The target is an archaeal ArsR family transcriptional regulator, or possibly one domain of it: MENRRIIEDILSKSSLRVIRALALNPLATKYTISKITSLKHRDVTRALAKLHEYNIIVEIKGTYNRYKLNYENRIVNRLLRFLEDVGYI

The starting antibody Fv, numbered sequentially along each chain, is: VH: QVQLQQSGAELVKPGASVKISCKASGYSFKYYWMNWVKQRPGKGLEWIGQIKPEFGFTNYNGKFKGKATLTADKSSSTAYMQFSSLTSEDSAVYFCARADGDYSVALLYWGQGTTLTVSS VL: DIQMTQTTSSLSASLGDRVSISCRASQDIENSLNWYQQKPDGTVKLLIHYTSNLHSGVPSRFSGSGFGTDYSLTITNLEQEDIATYFCQQDILLPYTFGAGTKLEIK

In silico complex, binder last:
């Protein structure tokens, strides 16, 4: 149940775009993510909140929060290998 | 102790290709972005691109797309930058630099530089 | 691309002085600004990341500040070893870009 919900949430269009952006921009603010993904600020915020909830990303606090993929999470590693294999990244 | 050891100086003719190496030690090579930076004499620094060896992900400065190719060999912990169709504008010192990766993407560890001279 | 401007190309100061080196971005970079030191022998070191975070082992007489488009590096109690060229660099958007550098000389 928990892993199925996680997969359904992180394979959404907005979440996949954010994951790809962070795979290719090692550490990014919401501004950078929005520019790269062409997602509206609201959609980026919602995707980051979800990805953070599932430990897919790490948030580094500051005046402007910055985000990176959590490579210690096995879901992240396996997902990135799959996305690379299929040409999404 | 993290160390980045670059290959030696290169003297080449216009139109040639060259491959510069950067051998890493003292850390888990595949987990950190390796960056490449160009410095022409008396000029500032130009970021060329970066590679994450574990996945082979690359990012290039558009100015260097088609000019530079970044690769990495995980088994030898060595990053490579290959140039094609060299011109005198490519004469420079080239640095490899590993990003922090833990708290920032700032360029934390730098190689000693490799001087490339394209004689014309 | 984000242009980084260091208007002062060289700077002369005396031992013990305080100096400040300015760096301006062509757009708001949200404090995503790093400082590097290049010694005369060509060796490059990270001094500061994210505007003001001093890297481990860098003397506390170095500090960084700034906001939006305007940033600075301050060196207090200037020492002989501080003879170098100082570069700012943004890392908010690819491609990463550097200022042209400010060469610090001690008279």
């Amino acid at each position: 149940m928990e892993n199925r919900r996680i997969i359904e949430d992180i394979l959404s269009k907005s979440s996949l775009r954010v994951i790809r952006a962070l795979a290719l921009n090692p550490l990014a603010t919401k501004y950078t993510i929005s520019k790269i993904t062409s997602l509206k600020h609201r959609d980026v915020t919602r995707a980051l909140a979800k990805l953070h909830e599932y430990n897919i990303i790490v948030e580094i606090k500051g005046t402007y929060n910055r985000y990176k993929l959590n490579y210690e999470n096995r879901i992240v590693n396996r997902l990135l290998r799959f996305l690379e294999d299929v040409g999404y990244i | 102790q993290v160390q980045l050891q670059q290959s030696g100086a290169e003297l080449v003719k216009p139109g040639a290709s060259v491959k510069i190496s950067c051998k890493a030690s003292g850390y888990s090579f595949k987990y950190y972005w390796m960056n490449w930076v160009k410095q022409r004499p008396g000029k500032g620094l130009e970021w060329i691109g970066q590679i994450k060896p574990e996945f082979g992900f690359t990012n290039y400065n558009g100015k260097f797309k088609g000019k530079a190719t970044l690769t990495a060999d995980k088994s030898s912990s060595t990053a490579y930058m290959q140039f094609s169709s060299l011109t005198s504008e490519d004469s420079a010192v080239y640095f490899c630099a590993r990003a922090d990766g833990d708290y920032s993407v700032a360029l934390l560890y730098w190689g000693q530089g490799t001087t490339l001279t394209v004689s014309s | 691309d984000i242009q980084m401007t260091q208007t002062t190309s060289s700077l002369s100061a005396s031992l013990g002085d305080r100096v400040s080196i300015s760096c301006r971005a062509s757009q708001d970079i949200e404090n995503s600004l790093n400082w590097y030191q290049q010694k005369p022998d060509g060796t490059v070191k990270l001094l500061i990341h994210y505007t003001s975070n001093l890297h481990s082992g860098v003397p506390s007489r170095f500090s960084g500040s700034g906001f939006g488009t305007d940033y600075s590096l301050t060196i207090t109690n200037l020492e002989q070893e501080d003879i170098a060229t100082y570069f700012c660099q943004q890392d908010i958007l690819l491609p990463y870009t550097f200022g042209a550098g400010t060469k610090l000389e001690i008279k």

The site spans helices and loops. At the start, heavy-chain CDR-H2 covers target Ala23, Leu24, Tyr71, Leu80 and Arg81, while CDR-H3 meets target Pro26, Leu27 and Lys68. The light chain faces target Thr29, Tyr31, Thr32, Tyr64 and Arg66. All structures and outcomes here are model predictions, plausible but untested by experiment. Each variant is compared with the parent sequence, the best design so far.

Heavy-chain p.Lys52Trp/p.Phe55Gln with light-chain p.Leu93Phe/p.Tyr96Trp is far inferior by the score. No reliable pose emerges. Heavy-chain Phe55 had rested against target Tyr71, Leu80 and Arg81, a patch that polar glutamine may suit poorly, though three enlarged side chains could also be responsible.

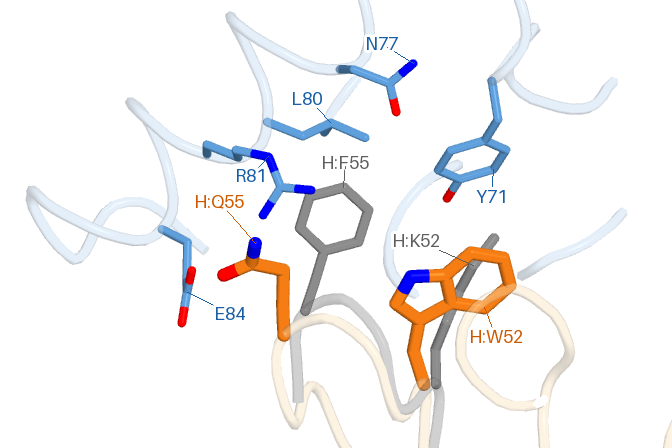
Heavy-chain p.Lys52Trp/p.Phe55Gln laid onto the parent pose near target Tyr71, Leu80 and Arg81, with old side chains gray, new ones orange and target residues blue. Only one of the repeated predictions is pictured each time, with dashes for its possible hydrogen bonds; only those that persist from model to model count as bonds in the text.

Heavy-chain p.Phe55Lys/p.Asn59Lys/p.Ser104Asn with light-chain p.Leu93Val is expected to reduce affinity sharply. The model again cannot place the antibody confidently. The variant replaces both the heavy-chain Phe55 ring and heavy-chain Asn59, which hydrogen-bonded to the backbone of target Leu24, so the cause is unresolved.

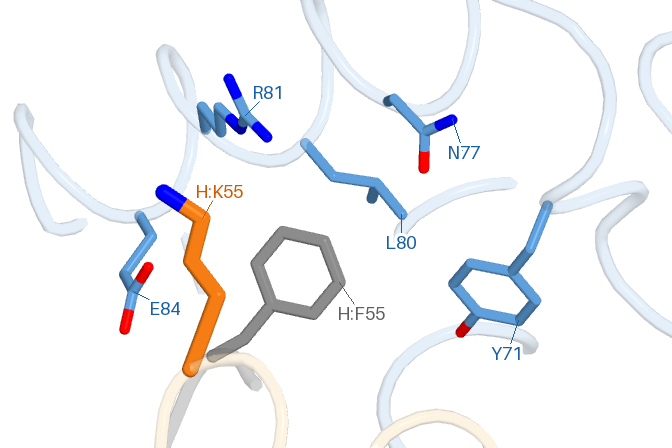
Heavy-chain p.Phe55Lys beside target Tyr71, Leu80 and Arg81.

Heavy-chain p.Asn59Arg is inferior by the score. Arginine lies against target Ala23 and Leu24, and its hydrogen bond goes to the backbone of Ala23 instead of Leu24. Heavy-chain Phe55 loses target Tyr71, suggesting that the longer side chain unsettles the loop.

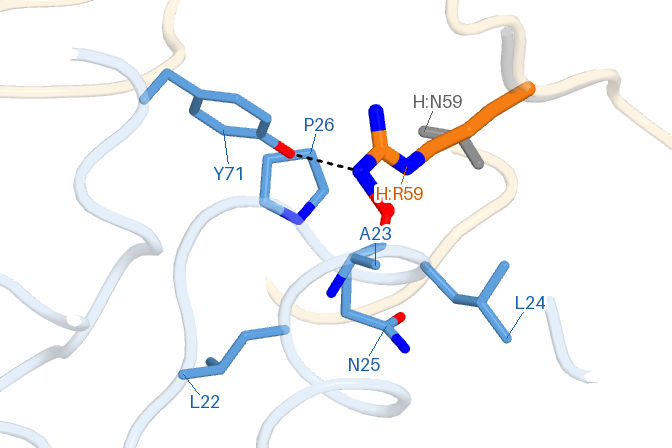
Heavy-chain p.Asn59Arg near target Ala23 and Leu24, with the parent laid onto the new pose.

With heavy-chain p.Phe55Asp, predicted affinity falls steeply. This mutation alone leaves no dependable pose. Aspartate might seem a partner for target Arg81, but a short, charged group probably cannot replace a ring covering target Tyr71 and Leu80.

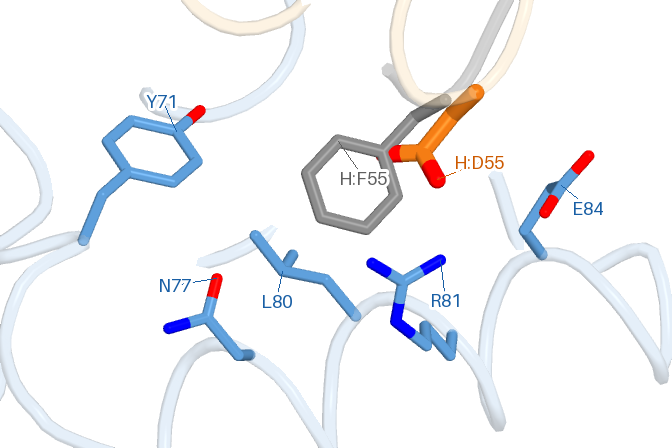
Heavy-chain p.Phe55Asp laid onto the parent pose near target Tyr71, Leu80 and Arg81.

Heavy-chain p.Phe29Ser is superior by the score and becomes the parent sequence. Neither side chain makes lasting contact with the target, so the effect is presumably indirect, perhaps through the shape of CDR-H1. Heavy-chain Tyr31 now reaches target Tyr71, and heavy-chain Asp102 gains a salt bridge to target Lys68, although heavy-chain Gly101 loses its backbone bond there.

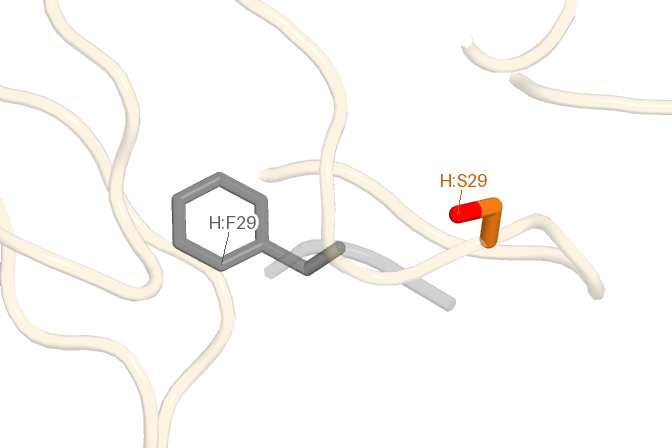
Heavy-chain p.Phe29Ser, with the parent laid onto the new pose and no target residue close enough to draw.

Heavy-chain p.Lys52Met with light-chain p.Asn31Asp/p.Ile92Leu is expected to enhance affinity, and all three mutations are kept. Methionine preserves the contact with target Tyr71 without lysine's charge. Light-chain Asp31 settles against target Tyr64, which asparagine only grazed. Light-chain Leu92 turns a marginal contact into packing against target Tyr31 and a backbone hydrogen bond to Thr32. Any of these could contribute.

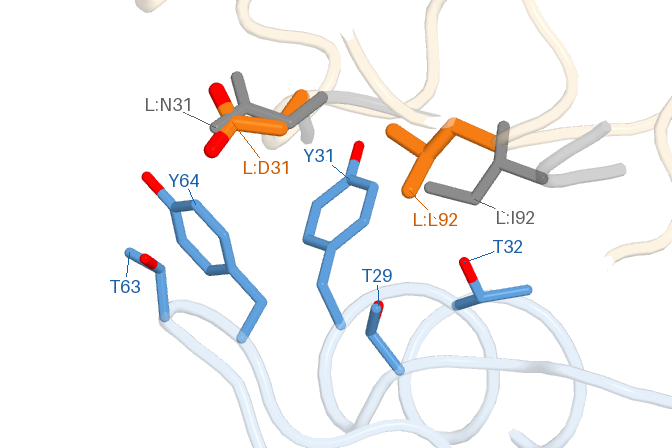
Light-chain p.Asn31Asp/p.Ile92Leu beside target Tyr31, Thr32 and Tyr64.

Heavy-chain p.Phe55Trp is expected to reduce affinity. Tryptophan adds a hydrogen bond to the backbone of target Tyr71 but gives up Leu80, and the salt bridge from heavy-chain Glu54 to target Arg81 disappears. The larger ring appears to fit this patch less well.

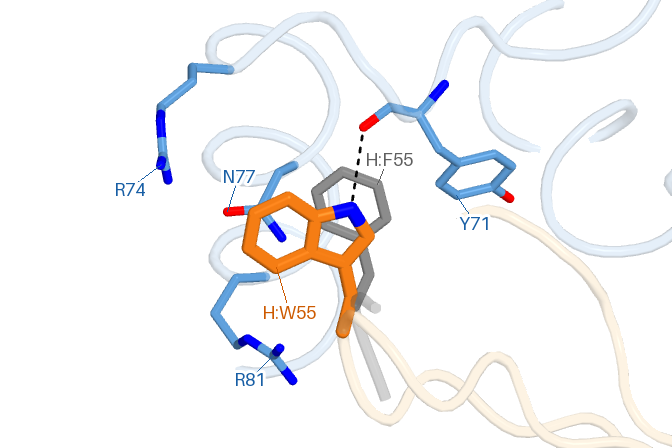
Heavy-chain p.Phe55Trp near target Tyr71, Asn77 and Arg81, with the parent laid onto the new pose.

Heavy-chain p.Tyr31Arg/p.Gly101His/p.Tyr103Leu with light-chain p.Asp28Lys is markedly inferior by the score. Arginine trades a hydrogen bond to target Asn77 for a salt bridge to Glu72. Leucine still meets target Ile60, while histidine and lysine find no steady partner. Heavy-chain Trp33 and Phe55 lose target Leu24 and Leu80, respectively, which may outweigh the new charge pair.

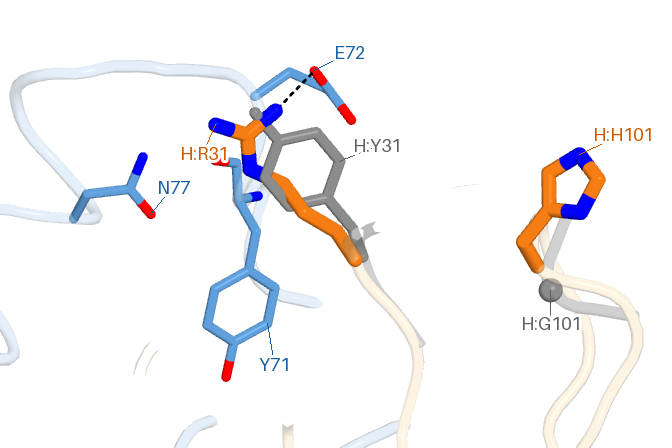
Heavy-chain p.Tyr31Arg/p.Gly101His near target Tyr71, Glu72 and Asn77, with the parent laid onto the new pose.

For heavy-chain p.Phe55Tyr/p.Phe57Tyr/p.Ser104Val, a large reduction in affinity is expected. The pose shifts, and residue 57 leaves target Ala23, Leu24, Glu84 and Ile89 for Tyr71, Asn77, Leu80 and Arg81. Both tyrosines form hydrogen bonds, but their hydroxyls may be poorly suited to the original, largely nonpolar seats. Valine makes no stable contact.

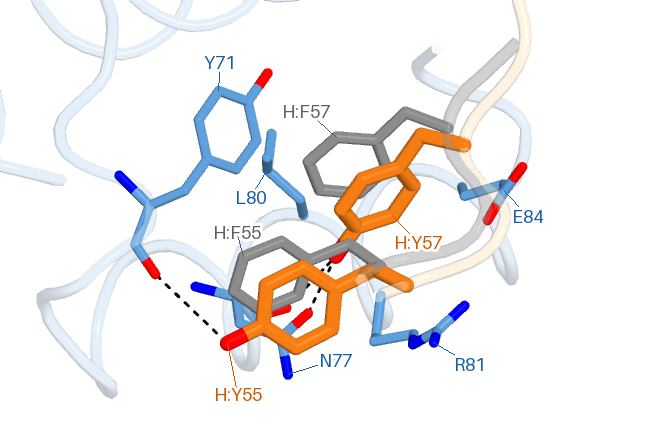
Heavy-chain p.Phe55Tyr/p.Phe57Tyr near target Tyr71, Asn77 and Arg81, with the parent laid onto the new pose.

Heavy-chain p.Val105Phe proves far inferior by the score. The ring touches target Pro26 and Leu27, just as valine did, but heavy-chain Trp33 and Phe57 both lose target Leu24. The extra bulk may push neighboring loops out of place.

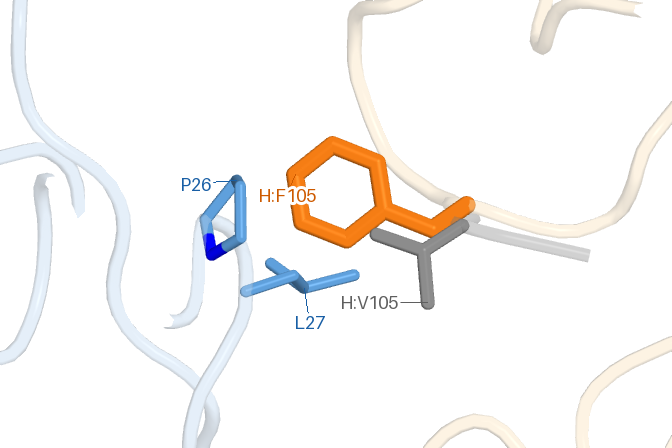
Heavy-chain p.Val105Phe beside target Pro26 and Leu27.

Heavy-chain p.Glu54Tyr/p.Asp102Ser/p.Tyr103Ser with light-chain p.Thr51Ala is superior by the score and becomes the parent sequence. Salt bridges to target Arg81 and Lys68 are lost, yet heavy-chain Tyr54 keeps a backbone hydrogen bond to the former, and heavy-chain Gly101 and Ser102 form such bonds to the latter. Heavy-chain Ser103 still touches target Ile60, while light-chain Ala51 has no steady contact. Smaller CDR-H3 side chains may let the loop seat better, though no mutation is tested alone.

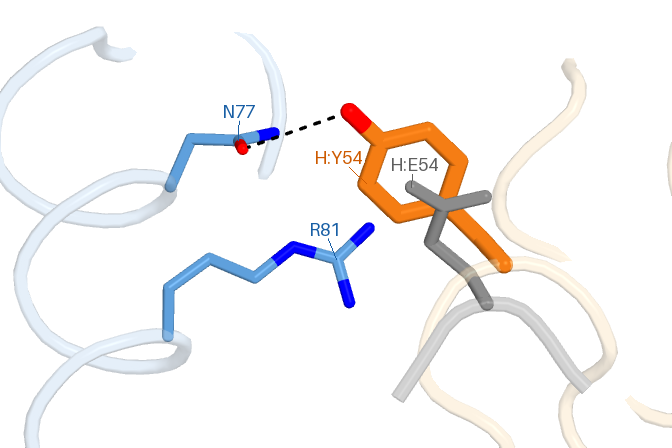
Heavy-chain p.Glu54Tyr beside target Asn77 and Arg81.

Heavy-chain p.Tyr31Phe/p.Phe55Trp with light-chain p.Ser32Pro is expected to reduce affinity greatly. Removing the tyrosine and serine hydroxyls costs hydrogen bonds to target Asn77 and Arg66. Tryptophan no longer covers target Leu80 or Arg81, echoing its earlier poor fit.

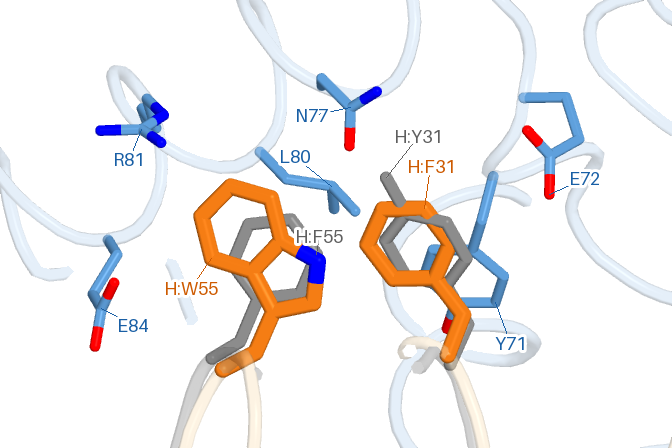
Heavy-chain p.Tyr31Phe/p.Phe55Trp beside target Tyr71, Asn77, Leu80 and Arg81.

Heavy-chain p.Phe57Ala/p.Ser104Ile with light-chain p.Ser32Val/p.Leu93Tyr is much inferior by the score. No trustworthy pose remains. Alanine is probably too small to span target Ala23, Leu24, Glu84 and Ile89, and valine lacks the hydroxyl that bonded to target Arg66, but the four effects cannot be separated.

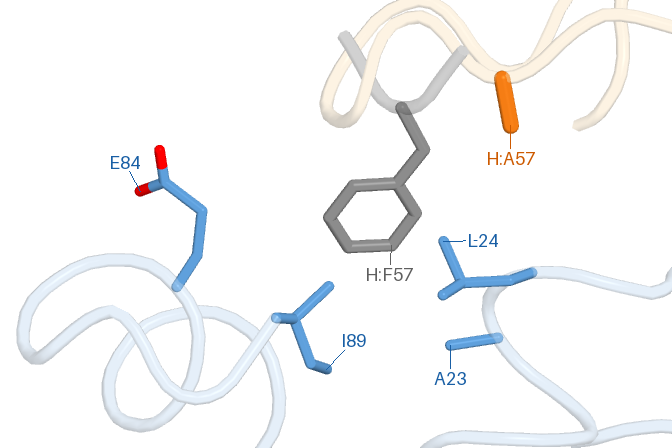
Heavy-chain p.Phe57Ala beside target Ala23, Leu24, Glu84 and Ile89.

On the current parent sequence, heavy-chain p.Val105Phe is expected to reduce affinity. The ring again meets target Pro26 and Leu27 while heavy-chain Trp33 and Phe57 lose target Leu24, reinforcing the inference that space here is limited.

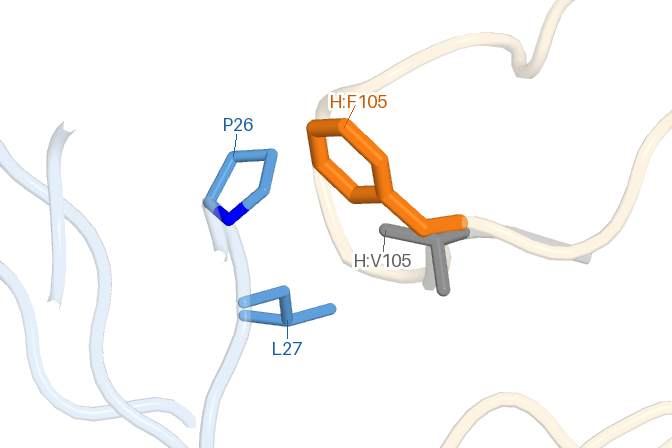
Heavy-chain p.Val105Phe beside target Pro26 and Leu27.

Heavy-chain p.Phe55Met is about equal by the score, so the parent sequence stays. Methionine retains target Asn77 and bonds through its backbone to Arg81, while heavy-chain Phe57 takes over Tyr71 and Leu80. A flexible nonpolar side chain seems tolerable when a neighbor covers the patch.

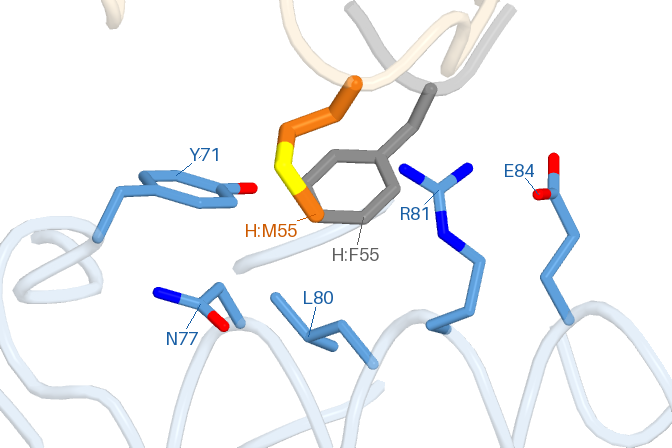
Heavy-chain p.Phe55Met beside target Tyr71, Asn77, Leu80 and Arg81.

Heavy-chain p.Gly101His/p.Ser102Tyr with light-chain p.Glu30Asp brings a large drop in expected affinity. Both heavy-chain backbone bonds to target Lys68 survive. The shorter aspartate, however, engages only target Tyr64, losing glutamate's contacts with Thr29, Tyr31 and Arg66. Reach may matter here, though added CDR-H3 bulk could also hurt.

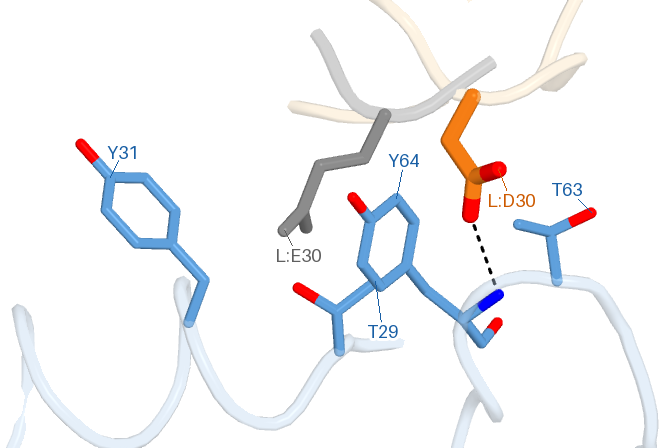
Light-chain p.Glu30Asp beside target Thr29, Tyr31 and Tyr64.

Heavy-chain p.Tyr31Leu leaves predicted affinity essentially unchanged and is not adopted. Leucine keeps target Tyr71 and adds Glu72 but cannot hydrogen-bond to Asn77, suggesting that this bond is dispensable.

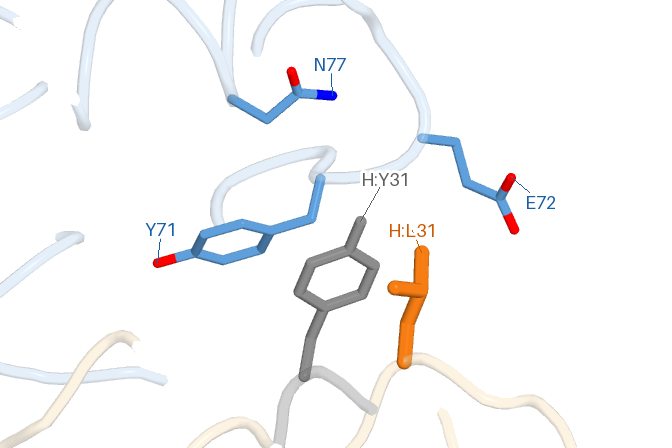
Heavy-chain p.Tyr31Leu beside target Tyr71, Glu72 and Asn77.

Heavy-chain p.Gly101Ala/p.Val105Gly with light-chain p.Glu30Gln is inferior by the score. Glycine gives up target Pro26 and Leu27, and both CDR-H3 backbone bonds to target Lys68 vanish. Glutamine keeps most of glutamate's contacts but loses the backbone bond to target Arg66. A looser CDR-H3 is one plausible cause.

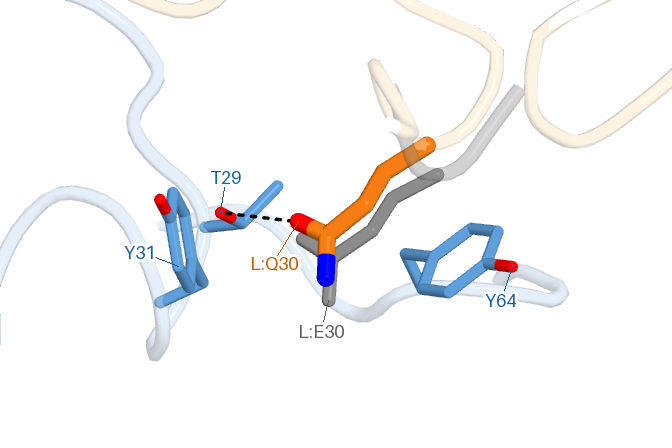
Light-chain p.Glu30Gln beside target Thr29, Tyr31 and Tyr64.

The best design carries heavy-chain p.Phe29Ser/p.Lys52Met/p.Glu54Tyr/p.Asp102Ser/p.Tyr103Ser and light-chain p.Asn31Asp/p.Thr51Ala/p.Ile92Leu. It is far superior to the start by the score, with a confidently predicted interface.

Its sequence is: VH: QVQLQQSGAELVKPGASVKISCKASGYSSKYYWMNWVKQRPGKGLEWIGQIMPYFGFTNYNGKFKGKATLTADKSSSTAYMQFSSLTSEDSAVYFCARADGSSSVALLYWGQGTTLTVSS VL: DIQMTQTTSSLSASLGDRVSISCRASQDIEDSLNWYQQKPDGTVKLLIHYASNLHSGVPSRFSGSGFGTDYSLTITNLEQEDIATYFCQQDLLLPYTFGAGTKLEIK

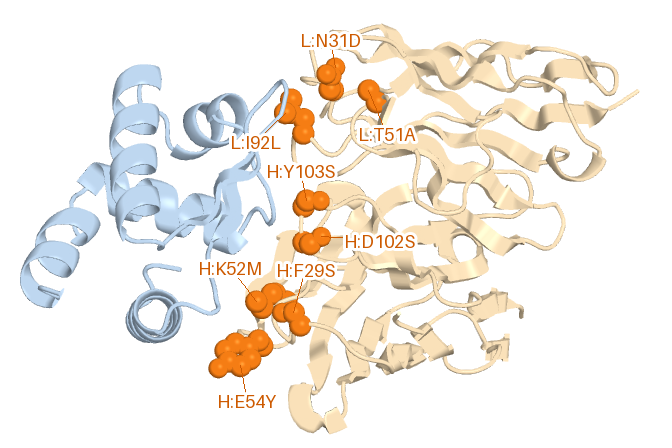
The final complex, with the target pale blue, the antibody pale orange and side chains that differ from the start as orange spheres.

The predictions favor a binder that covers this target's nonpolar patches with side chains of the right size. Heavy-chain position 55 suits phenylalanine or methionine beside target Tyr71, Asn77, Leu80 and Arg81, while aspartate and tryptophan fare worse. Heavy-chain Trp33 and Phe57 cover target Leu24, with compact Asn59 bonding to its backbone. Heavy-chain position 105 favors valine over a bulky ring at target Pro26 and Leu27, and position 31 accepts tyrosine or leucine at target Tyr71. Away from the contacts, serine is preferred to phenylalanine at heavy-chain position 29.

Evidence from combined mutations is less certain, but it favors small residues at heavy-chain positions 101 to 103, beside target Lys68 and Ile60. It also supports long, polar light-chain Glu30 at target Thr29 and Tyr64, light-chain Ser32 at target Arg66, and light-chain Leu92 and Leu93 at target Thr32. Salt bridges to target Arg81 and Lys68 appear optional. The predictions argue against crowding the loops or gaining polar bonds at the expense of nonpolar packing.